Side-chain replacements in a nanobody against a HipA-like protein

The target, a HipA-like C-terminal domain-containing protein from Lachnospiraceae: MLPKIEIGPEYLVMESGTSDGTQIKYFKDNNWYKIDRYGGEGQVEELASDILTLTNLPDKDYVKYSQIKINDEFGCMSENFLQPNESFITLYRLYSNIQGGDLATVTARMDYDEAIDYVLEFMDKNAKVDLREYLANTFAMDALILNEDRHFNNLGLIYDGERFRPAPIFDNGKSLFVGNKRYSQEKAMTENKKKAFAKAFSGSFDLNDSYLRKYRSFEFDYDRIESFLKEKISGEDTVYDRLYSLIGVIKL

The starting binder, a 121-residue nanobody: EVQLVESGGGTVQPGGSLRLSCEVSGTTLKVDIMGWDRQAPGKQRELVATIFDEIFPNYADSVKGRFAISRDKDKNTVYLEMNNLKPEDTAVYYCDVEVLLPALGDSRESWGQGTQVTVSS

Residues are numbered sequentially along each chain, not by an antibody scheme. The binder's CDR2 lies against a largely hydrophobic surface formed by target strand residues F88, I89, Y159 and F164 and helix residues L94 and I98. CDR1 and CDR3 meet the region around target V13, F27 and W32, with the charged K25 and R93 also in reach. All structures and binding effects described here are inferred by computation, not observed. Each design is compared with the parent sequence, the best one so far.

Design 1. I51T and I55V alter CDR2, where I51 has no steady target contact and I55 packs against target Y159 and F164. If both are made, the binder is predicted to bind much worse. No reliable bound structure emerges. Threonine may disturb the loop's support and valine may shorten its reach, but their effects cannot be separated here. The parent is kept.

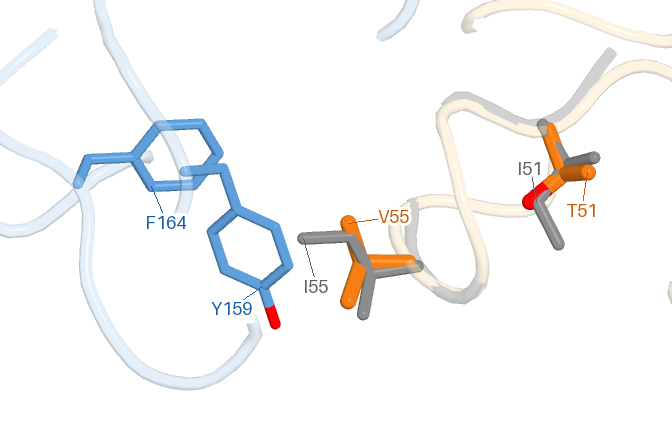
I51T and I55V near target Y159 and F164, with old side chains gray, new ones orange and target residues blue. These views use one predicted model apiece and draw its polar contacts as dashes; a bond that most other predictions lack is treated as absent in the text.

Design 2. K30P replaces a CDR1 lysine that grazes target P84, E86 and S87. The predicted consequence is that binding improves. Proline only brushes target L82, so contacts do not explain the gain, although its ring may stiffen the loop in a useful shape. K30P enters the parent sequence.

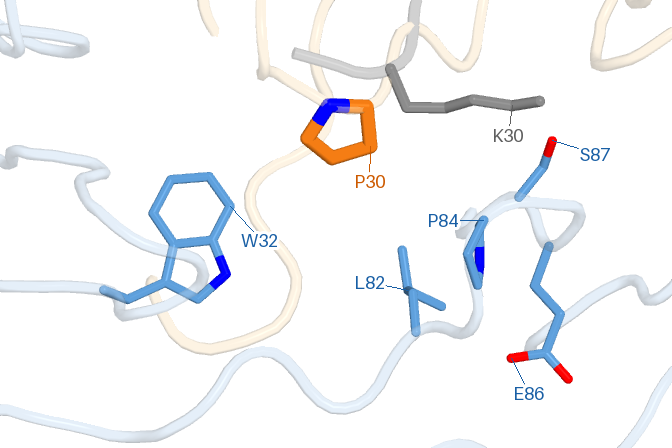
K30P with target W32, L82, P84, E86 and S87.

Design 3. P102A replaces a CDR3 proline lying against target W32, F81, L82 and F88. The variant's predicted affinity increases. Alanine packs against target V13 and W32, and the backbones of binder residues 101 and 102 now hydrogen-bond to target K25. Some neighboring contacts are exchanged for others, suggesting that a smaller, less constrained residue lets the loop resettle. P102A is carried forward.

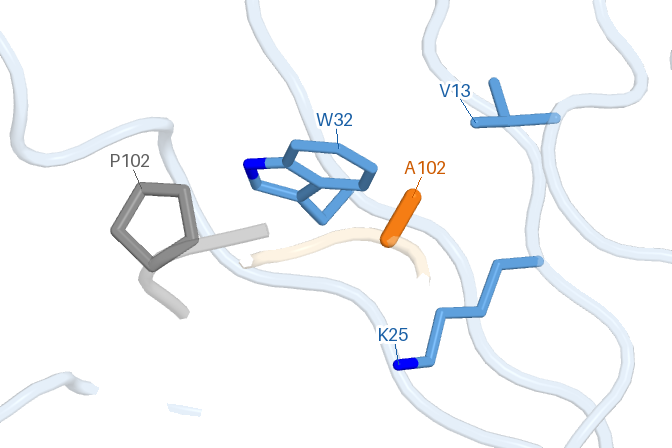
P102A with target V13, K25 and W32, the old binder overlaid on the new pose.

Design 4. P30M and A102Y replace the proline now resting on target F27, W32 and L82 and the alanine beside target V13 and W32. When introduced together, they are expected to impair binding severely. M30 lies against target N85 and E86, while Y102 hydrogen-bonds to target W32 and packs among W32, F81, F88 and F170. Both backbone bonds to target K25 disappear. Tyrosine's bulk may displace CDR3, but losing the proline could matter too. Neither is retained.

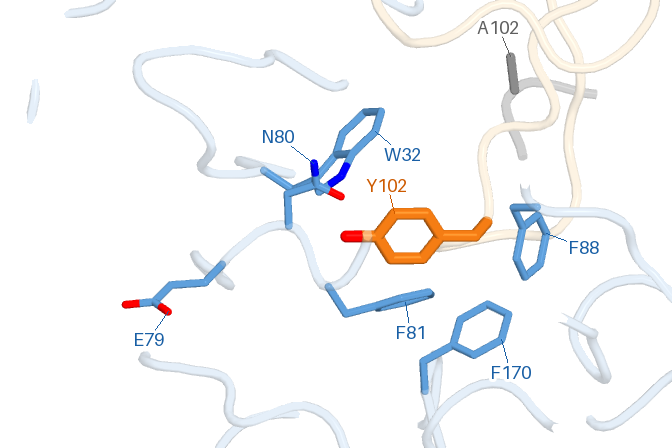
A102Y with target W32, E79, N80, F81, F88 and F170, the old binder overlaid on the new pose.

Design 5. F52Q and L100Q involve two hydrophobic residues: F52 in CDR2 covers target S87, F88, I89, Y159 and F164, and L100 in CDR3 touches target F88, I89 and R93. With both replacements, the binder is predicted to bind far worse. The complex cannot be modelled with confidence. Polar amides are probably poor partners for this greasy surface, though neither is tested alone. The parent stands.

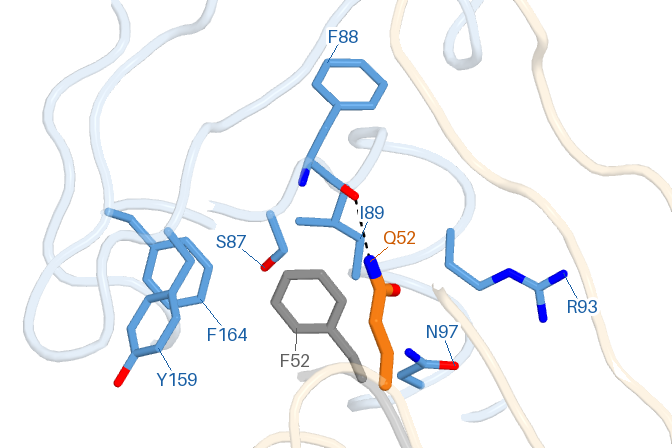
F52Q with target S87, F88, I89, R93, N97, Y159 and F164.

Design 6. L104S replaces a CDR3 leucine packed against target F170 and D171. The computed consequence is better binding. Serine hydrogen-bonds to target K25; binder L29 gains contact with target W32, and binder L101 with target V13 and M14, while binder P30 loses its packing. A small polar group plausibly suits the neighborhood of a lysine and an aspartate better than leucine does. L104S joins the parent sequence.

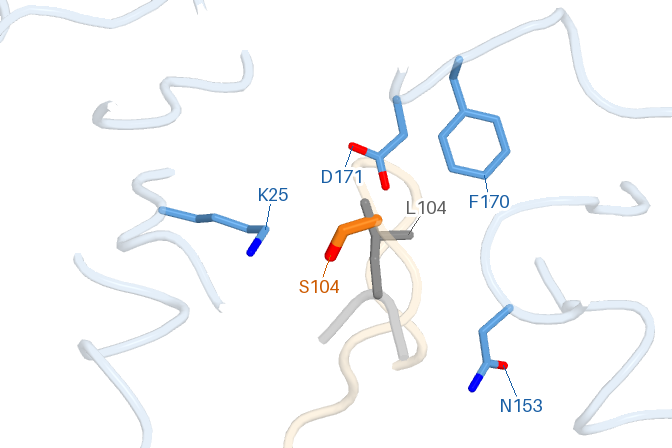
L104S with target K25, N153, F170 and D171.

Design 7. F56L replaces the CDR2 ring that packs against target L94, I98 and F164. The variant's predicted affinity is roughly maintained. Leucine keeps only the contact with I98, so a smaller hydrophobic group appears sufficient. With no clear gain, the parent keeps F56.

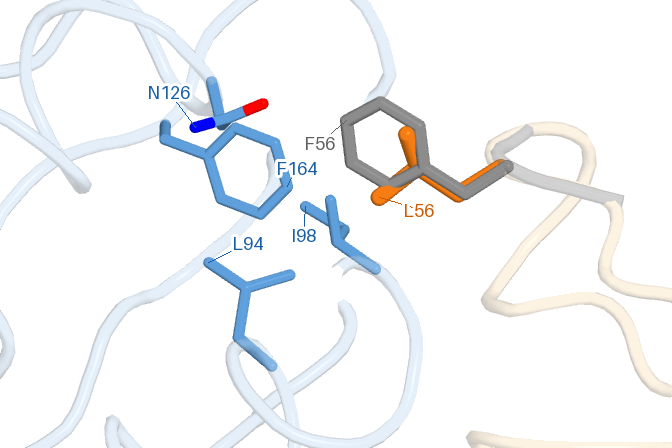
F56L with target L94, I98, N126 and F164.

Design 8. F56Y adds a hydroxyl to that same ring, beside target L94, I98 and F164. When introduced into the parent, it impairs predicted binding. Tyrosine preserves this packing and adds a hydrogen bond to the backbone of target N126. The bond may not repay the cost of removing water from a hydroxyl in hydrophobic surroundings. F56 stays.

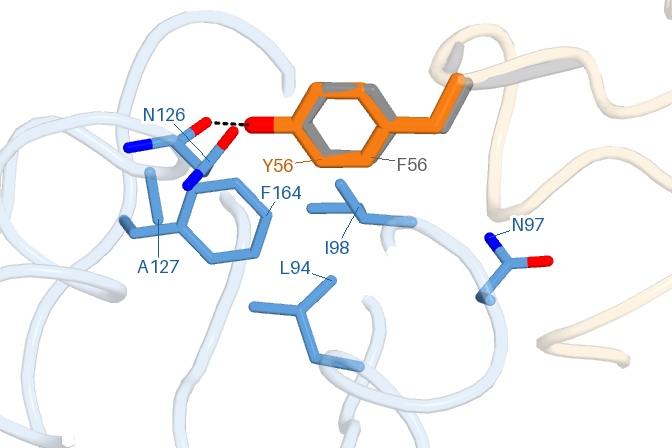
F56Y with target L94, N97, I98, N126, A127 and F164.

Design 9. L29V shortens the CDR1 leucine that sits against target V13, F27 and W32. If it is made, the binder is expected to bind worse. Valine touches the same residues, but elsewhere binder D32 loses packing against target F88, binder A102 leaves target L82, and binder G105 loses a backbone hydrogen bond to target N153. The shorter side chain may alter how the whole binder sits. L29 is kept.

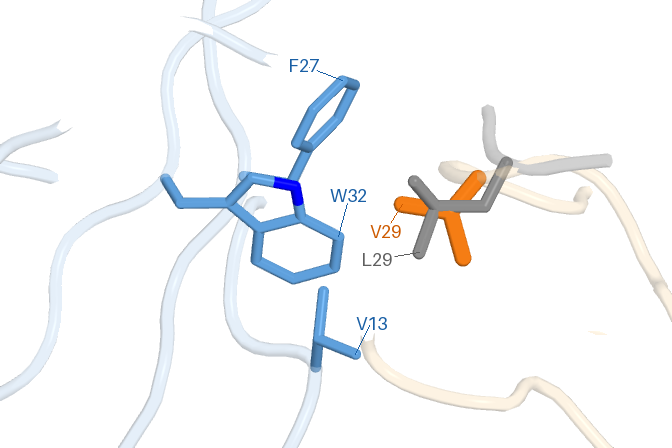
L29V with target V13, F27 and W32.

Design 10. D32Y replaces a CDR1 aspartate that touches target F88 and hydrogen-bonds to its backbone. The predicted result is that binding worsens. Tyrosine packs against target F88, I89 and R93 and bonds to T90, but the F88 backbone bond is lost, as is the contact between binder A102 and target L82. A well-placed short polar group seems worth more here than added surface. D32 remains.

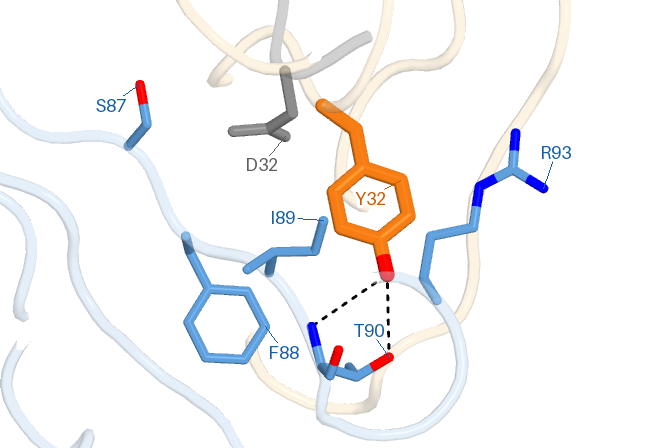
D32Y with target S87, F88, I89, T90 and R93.

Design 11. L29Y puts an aromatic ring in place of the leucine touching target V13, F27 and W32. The variant's predicted affinity decreases sharply. Tyrosine loses W32, and backbone hydrogen bonds from binder A103 to target K34 and from binder G105 to target N153 vanish. Taken with valine, this suggests a site closely matched to leucine's size and shape. The parent is unchanged.

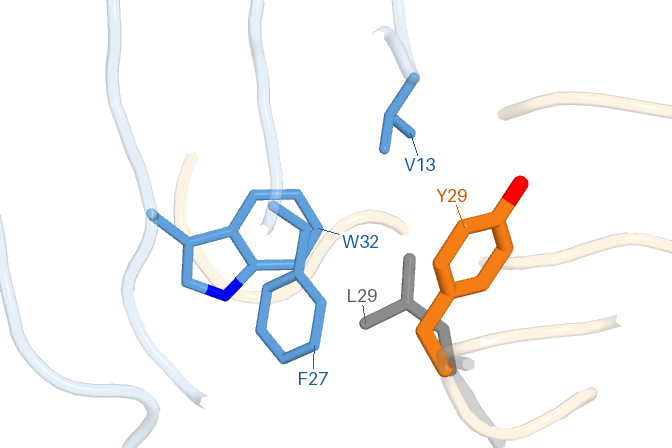
L29Y with target V13, F27 and W32.

Design 12. N58Y replaces a CDR2 asparagine in slight contact with target N97. When introduced, it is predicted to impair binding. Tyrosine packs against target N97 and G100, and binder I33 and S104 gain contact with target R93 and K25, respectively. These added contacts do not explain the decline. N58 is retained.

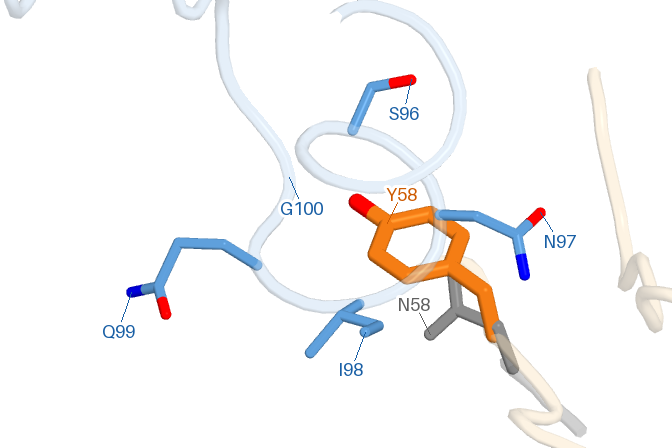
N58Y with target S96, N97, I98, Q99 and G100.

Design 13. D53G and F56A trim two CDR2 side chains. D53 hydrogen-bonds to target S87 and touches Y159, while F56 covers target L94, I98 and F164. If both are made, the binder is expected to bind much worse. Glycine has no steady contact, and alanine merely grazes target N97. Losing a hydrogen bond and hydrophobic packing together probably accounts for the drop, in unknown proportions. Neither is carried forward.

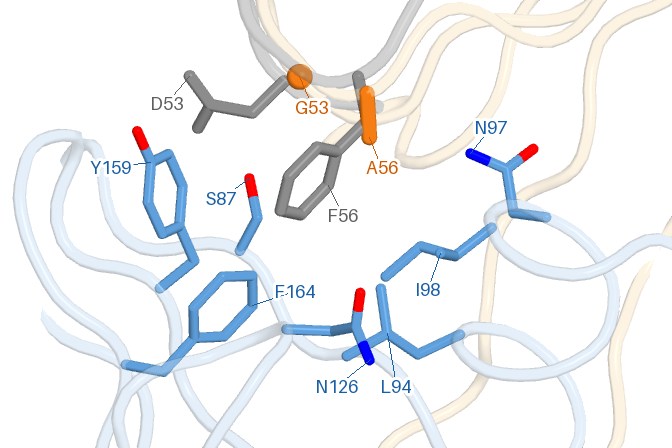
D53G and F56A with target S87, L94, N97, I98, N126, Y159 and F164.

Design 14. I55V, this time alone, shortens the isoleucine against target Y159 and F164. The modelled consequence is weaker binding. Valine reaches only Y159, and binder D32 loses packing against target F88. Isoleucine's extra carbon seems necessary to span both rings. The larger loss in design 1 hints that I51T also contributed there, although the parent differed. I55 stays.

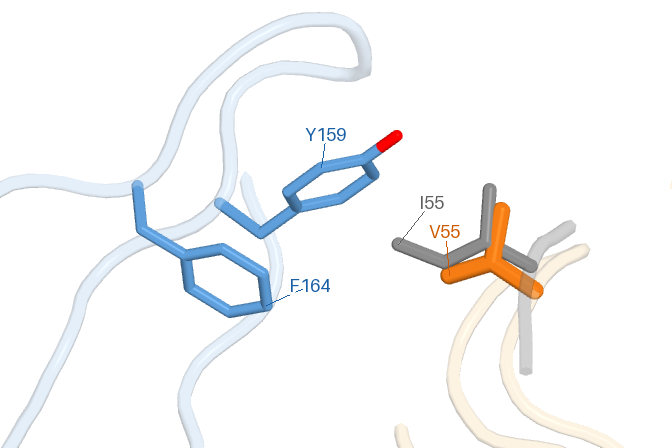
I55V with target Y159 and F164.

Design 15. L100M and E109R alter CDR3, where L100 packs against target F88, I89 and R93 and E109 has no steady target contact. The variant's predicted affinity increases. Methionine keeps F88 and R93 but loses I89, and R109 makes no steady contact either. Binder I33 gains target R93, while binder L101 loses target V13. Methionine's flexibility or the charge reversal could be responsible, and the contacts do not settle which. Both are carried forward.

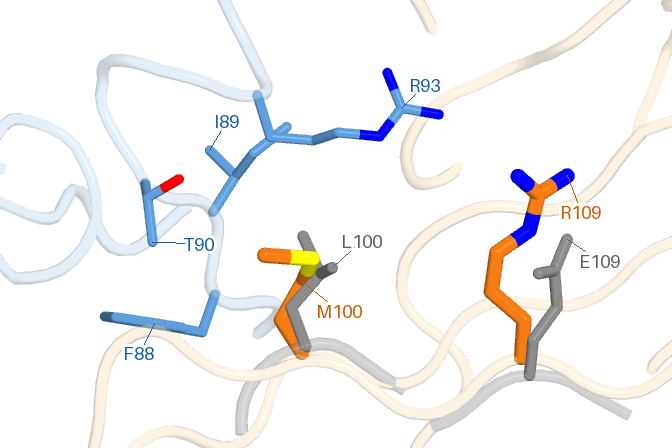
L100M and E109R with target F88, I89, T90 and R93.

Design 15 is the best overall. It carries K30P, L100M, P102A, L104S and E109R, has a confidently modelled interface, and is predicted to bind far better than the starting nanobody.

Its sequence: EVQLVESGGGTVQPGGSLRLSCEVSGTTLPVDIMGWDRQAPGKQRELVATIFDEIFPNYADSVKGRFAISRDKDKNTVYLEMNNLKPEDTAVYYCDVEVMLAASGDSRRSWGQGTQVTVSS

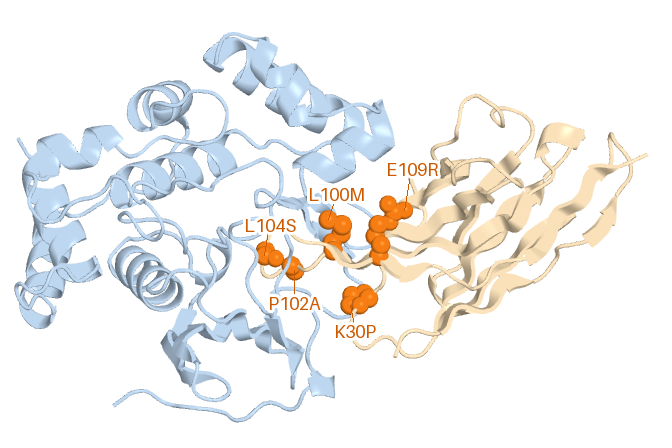
The whole final complex, with the target pale blue, the binder pale orange and side chains that differ from the start as orange spheres.

The predictions favor a binder that covers two hydrophobic areas with closely fitted side chains. On one, binder F52, I55 and F56 cover target I89, L94, I98, Y159 and F164, with M100 alongside on target F88 and R93. Position 55 prefers isoleucine to valine, and position 56 accepts phenylalanine or leucine. On the other, binder L29 fits against target V13, F27 and W32, aided by L101 on target M14 and W32. The loops fare best with proline at 30, alanine at 102 and serine at 104.

Polar contacts frame this packing. Binder D32 bonds to the backbone of target F88, and binder D53 to target S87. Binder E98 and D106 form salt bridges with target R93 and K25, respectively, though neither is varied here.

The predictions disfavor shortening L29 or I55, and placing tyrosine at 29, 32, 56 or 58, even where it adds contacts. Paired replacements also suggest caution over polar residues at 51, 52 and 100, stripped side chains at 53 and 56, and bulk at 30 and 102.